Substitutions in a nanobody designed against NLRP10

The target was human NACHT, LRR and PYD domains-containing protein 10 (NLRP10): SLVVLQGSAGTGKTTLARKMVLDWATGTLYPGRFDYVFYVSCKEVVLLLESKLEQLLFWCCGDNQAPVTEILRQPERLLFILDGFDELQRPFEEKLKKRGLSPKESLLHLLIRRHTLPTCSLLITTRPLALRNLEPLLKQARHVHILGFSEEERARYFSSYFTDEKQADRAFDIVQKNDILYKACQVPGICWVVCSWLQGQMERGKVVLETPRNSTDIFMAYVSTFLPPDDDGGCSELSRHRVLRSLCSLAAEGIQHQRFLFEEAELRKHNLDGPRLAAFLSSNDYQLGLAIKKFYSFRHISFQDFFHAMSYLVKEDQ

The starting nanobody, numbered sequentially like the target, was: EVQLVESGGGLVQPGGSLRLSCAASGFTFSYYAMAWYRQAPGKGRELVAGITSEGSTSYADSVKGRFTISRDNAKNTLYLQMNSLRPEDTAVYYCAAQRSFYTSWGTPDYWGQGTLVTVSS

All structures and outcomes described here were computed, and none was tested experimentally.

The first trial, S56Y/T103Y in CDR2 and CDR3, left predicted binding unchanged. Neither the start nor this more aromatic variant could be placed reliably on the target, and the start remained the working design.

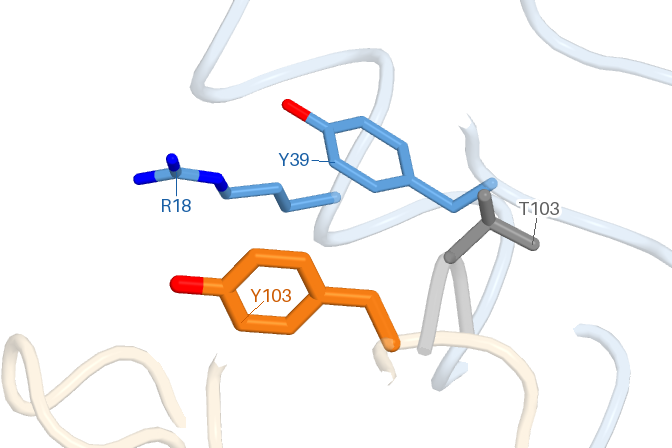
T103Y near target R18 and Y39, with the old binder overlaid on the new pose (old side chain gray, new orange, target residues blue). In every panel, a dashed line is a polar contact in that particular model; a bond that most other predictions lack is treated as absent in the text.

E54L/F101M/G106F, in the same loops, also made no predicted difference. The more hydrophobic surface still found no dependable position and was set aside.

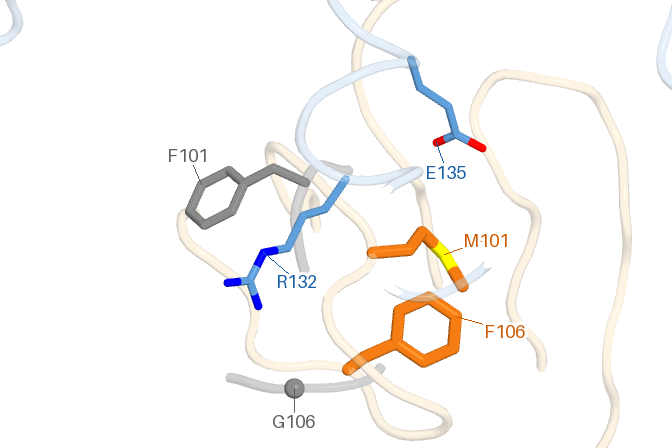
F101M/G106F near target R132 and E135, with the old binder overlaid on the new pose.

S100E in CDR3 brought neither a predicted gain nor a loss. Placement remained uncertain with the added charge, so it was not kept.

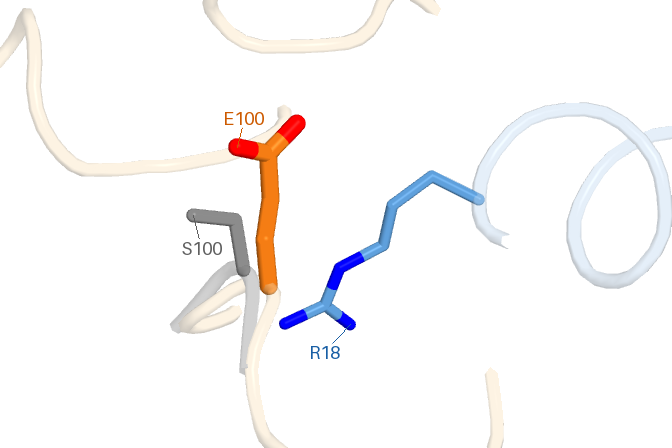
S100E near target R18, with the old binder overlaid on the new pose.

Y31H/S56Y/Y102F, one substitution in each CDR, was predicted to improve binding greatly and became the working design. A defined pose emerged, in which binder Y56 lay against target K19 and D23 and hydrogen-bonded to the latter. Binder H31 met target S282, while F102 grazed target W59 and C60. S56Y had not sufficed in the first trial, so the gain probably depended on the combination.

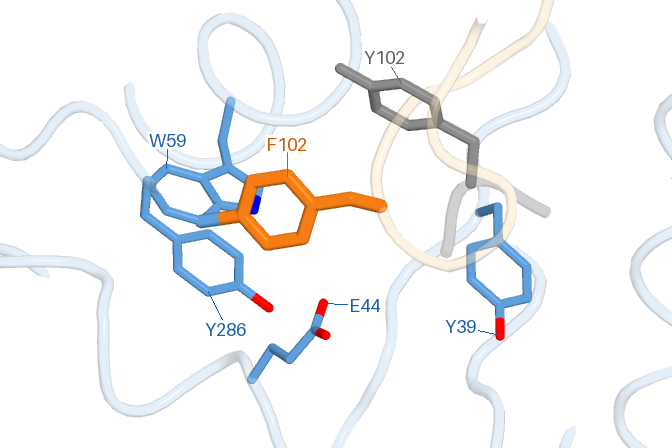
Y102F near target Y39, E44, W59 and Y286, with the old binder overlaid on the new pose.

E54W/F101S/W105F, in CDR2 and CDR3, gave a large predicted loss and was discarded. Binder E54 had touched target T15 and formed a salt bridge with R18, whereas F101 and W105 had made little or no contact. Losing that charge pair may explain why the pose became uncertain.

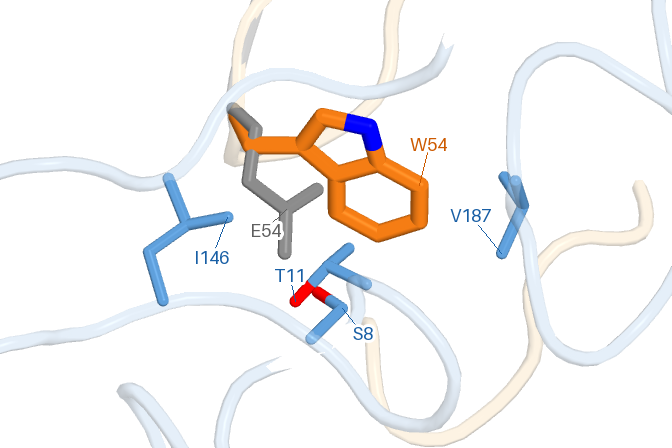
E54W near target S8, T11, I146 and V187, with the old binder overlaid on the new pose.

F101G/T103Y/S104T/T107R, all in CDR3, produced a large predicted gain and was carried forward. All four positions had previously only brushed the target. Now G101 and Y103 formed backbone-to-backbone hydrogen bonds with target S41 and Y39, respectively, and the Y103 ring rested on target V21 and Y39. Binder T104 hydrogen-bonded to the backbones of target V37 and C60 and contacted F38, while R107 lay against target C61 and P67.

The binder's unchanged F102 also settled against target V40, L48 and L56, although some contact with target D23 and T28 was lost. Glycine's flexibility may have let the loop pair with the target strand, but no substitution was tested alone.

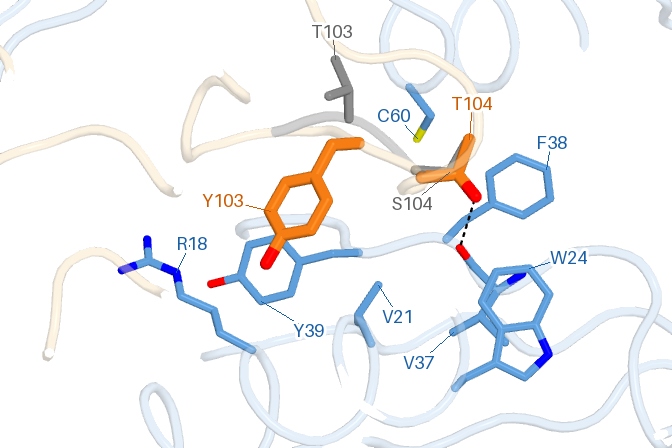
T103Y/S104T among target R18, V21, W24, V37, F38, Y39 and C60.

G101A/R107T in CDR3 was predicted to impair binding severely and was rejected. No reliable pose remained. The added methyl group may have disturbed backbone pairing with target S41, and threonine may have been too short to cover target C61 and P67.

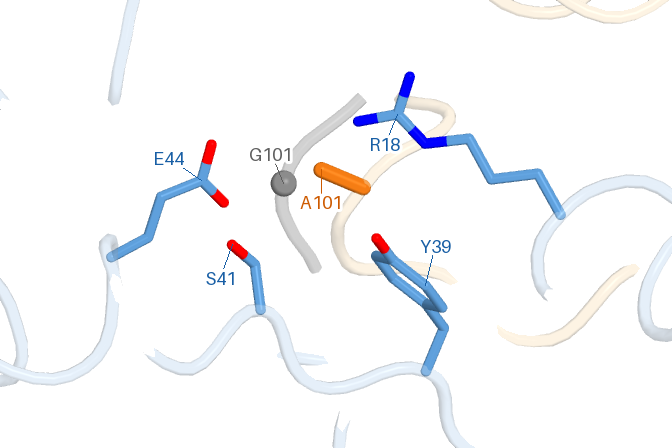
G101A near target R18, Y39, S41 and E44.

A33W/R107T, in CDR1 and CDR3, likewise brought a large predicted loss and was dropped. Binder A33 had made no stable contact, and tryptophan may have crowded the interface. Because this trial and the previous one both shortened R107 and both lost the pose, that shared substitution was also suspect.

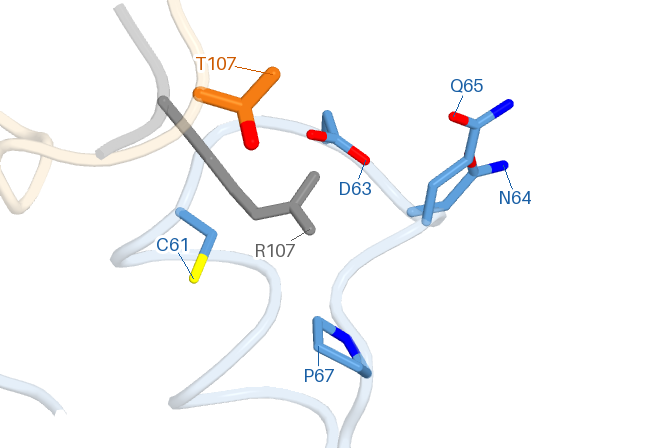
R107T near target C61, D63, N64, Q65 and P67.

S58Y/F102M, in CDR2 and CDR3, was predicted to impair binding greatly, leaving the working design as it was. Binder S58 had hydrogen-bonded to target D23 and T26, and F102 had occupied a largely hydrophobic pocket including target V40, V45, L56 and W59. Either bulk at the small polar site or loss of the ring could account for the now uncertain placement.

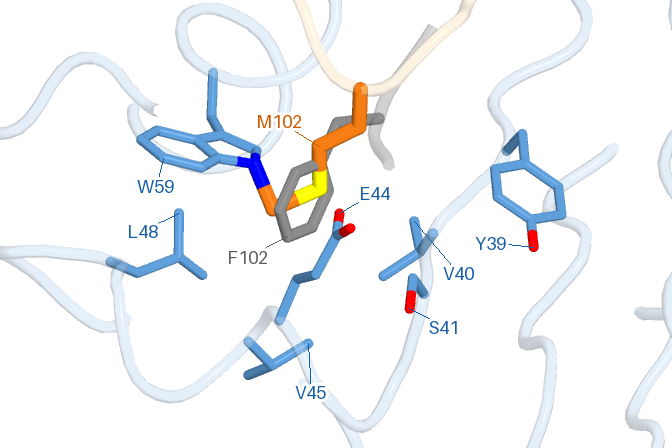
F102M among target Y39, V40, S41, E44, V45, L48 and W59.

A33E/R107Y, in CDR1 and CDR3, yielded a large predicted gain and entered the working design. Where alanine had lacked a partner, E33 formed a salt bridge with target R18. Binder Y107 preserved the contacts with target C61 and P67 and added packing and a hydrogen bond with Y36. Binder E54 exchanged its own bridge to R18 for a hydrogen bond to target T15, while Y56 gained target L22 and H31 left target S282. Both substitutions plausibly contributed.

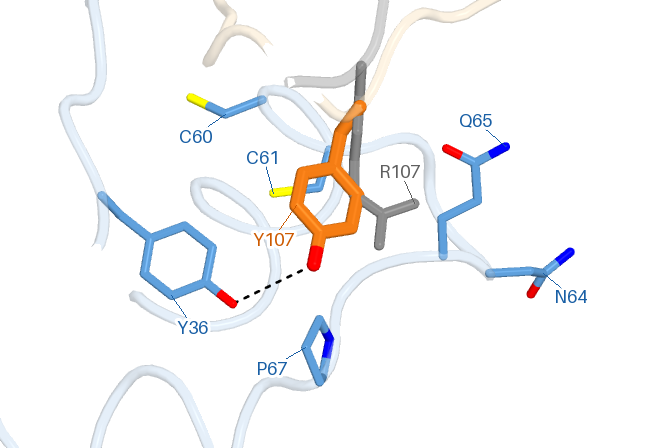
R107Y among target Y36, C60, C61, N64, Q65 and P67.

E33S/S100E/D109R, in CDR1 and CDR3, gave a slight predicted loss and was not retained. S33 lost the salt bridge to target R18, but E100 formed one in place of the backbone hydrogen bond made by S100. Relocating the charge may thus have largely compensated. Binder position 109 only skimmed target G62 with either side chain.

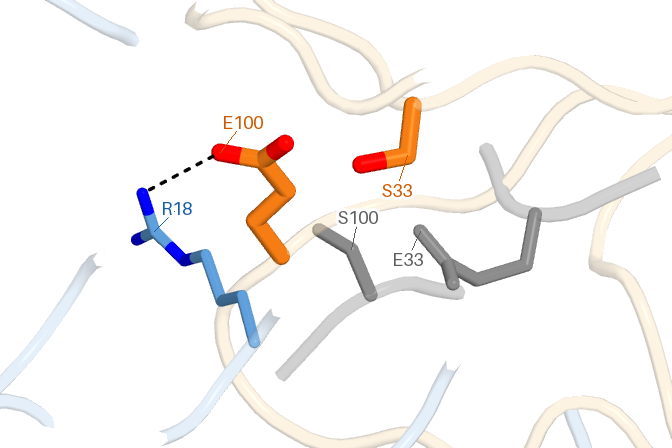
E33S/S100E beside target R18.

E33A/Y110S, in the same loops, was predicted to impair binding sharply and was discarded. The bridge to target R18 vanished without replacement, as did the faint contact of Y110 with target Q287. The pose shifted, separating binder E54 from target T15 and breaking the hydrogen bond from binder S100 to R18. The contrast with the preceding trial suggested that R18 needed an acidic partner.

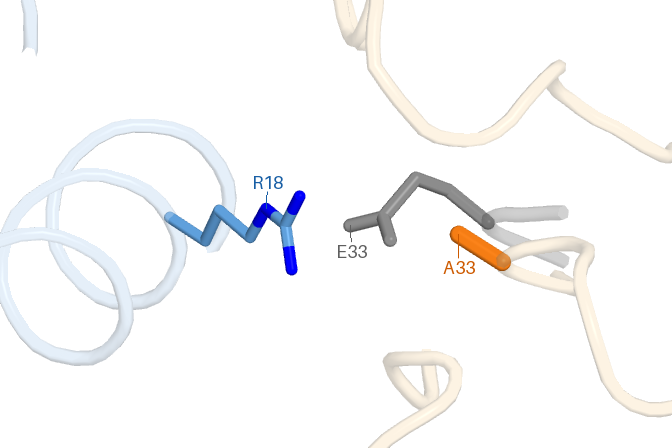
E33A beside target R18.

T28H/Y103W, in the binder's CDR1 and CDR3, caused a large predicted loss and was not adopted. Unlike the threonine, H28 hydrogen-bonded to target D285, and W103 kept the tyrosine's contacts while adding target R18. Elsewhere, binder E54 regained its bridge to R18, but the S100 hydrogen bond and some packing against target T15 and L22 were lost. These mixed changes did not clearly explain the result.

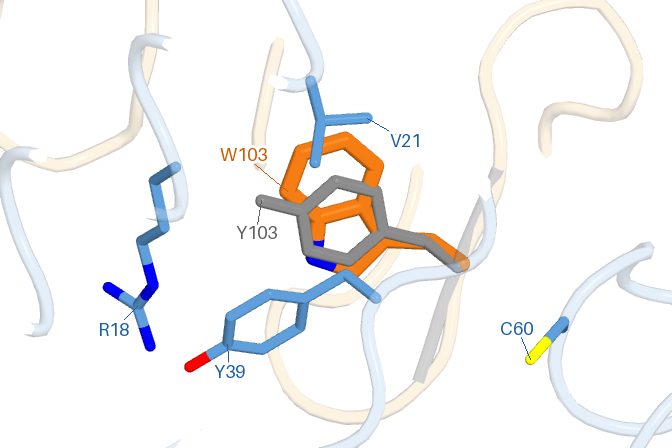
Y103W near target R18, V21, Y39 and C60.

S30D/S100E, in CDR1 and CDR3, was predicted to impair binding greatly and was rejected. Binder S30 had lacked a stable partner and S100 had bonded through its backbone to target R18, but the variant could not be placed reliably. E100 had been nearly tolerated alongside E33S/D109R, so adding two acids while retaining E33 may have concentrated too much negative charge.

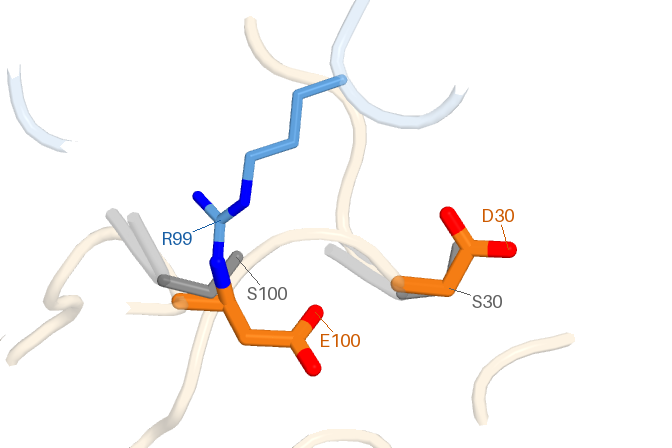
S30D/S100E with target R99, the old binder overlaid on the new pose.

The best design came from the tenth trial, carried Y31H/A33E/S56Y/F101G/Y102F/T103Y/S104T/T107Y, and was predicted to bind far better than the start: EVQLVESGGGLVQPGGSLRLSCAASGFTFSHYEMAWYRQAPGKGRELVAGITSEGYTSYADSVKGRFTISRDNAKNTLYLQMNSLRPEDTAVYYCAAQRSGFYTWGYPDYWGQGTLVTVSS

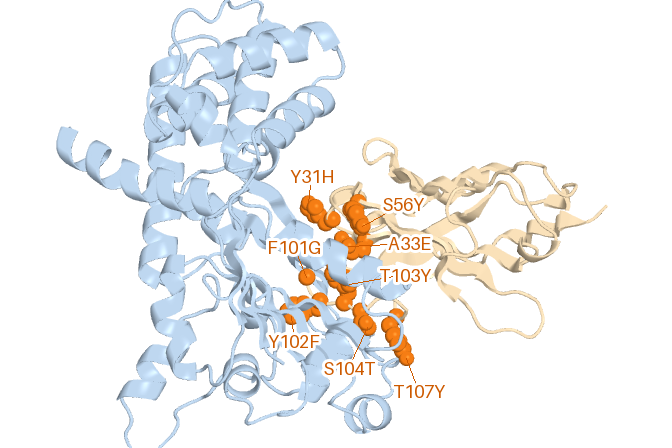
The final complex, with the target pale blue, the binder pale orange and side chains that differ from the start as orange spheres.

Overall, the predictions favored a CDR3 that paired with the target strand from V37 to S41, using glycine at 101, tyrosine at 103 and threonine at 104. Aromatic binder residues surrounded this pairing: F102 in the pocket by target V40, L56 and W59, W105 against target V21, L22 and A25, and Y107 by target Y36 and P67. They also favored an acid at binder position 33 for target R18, and hydrogen-bonding side chains in CDR2, with E54 at target T15, Y56 at D23 and the small S58 at D23 and T26.

The predictions disfavored variants that left target R18 without an acidic partner, accumulated extra acids, enlarged binder positions 58, 101 or 103, placed tryptophan at 33 or 54, removed the ring at 102 or shortened 107 to threonine. Because these substitutions came in combinations, each individual preference remained an inference.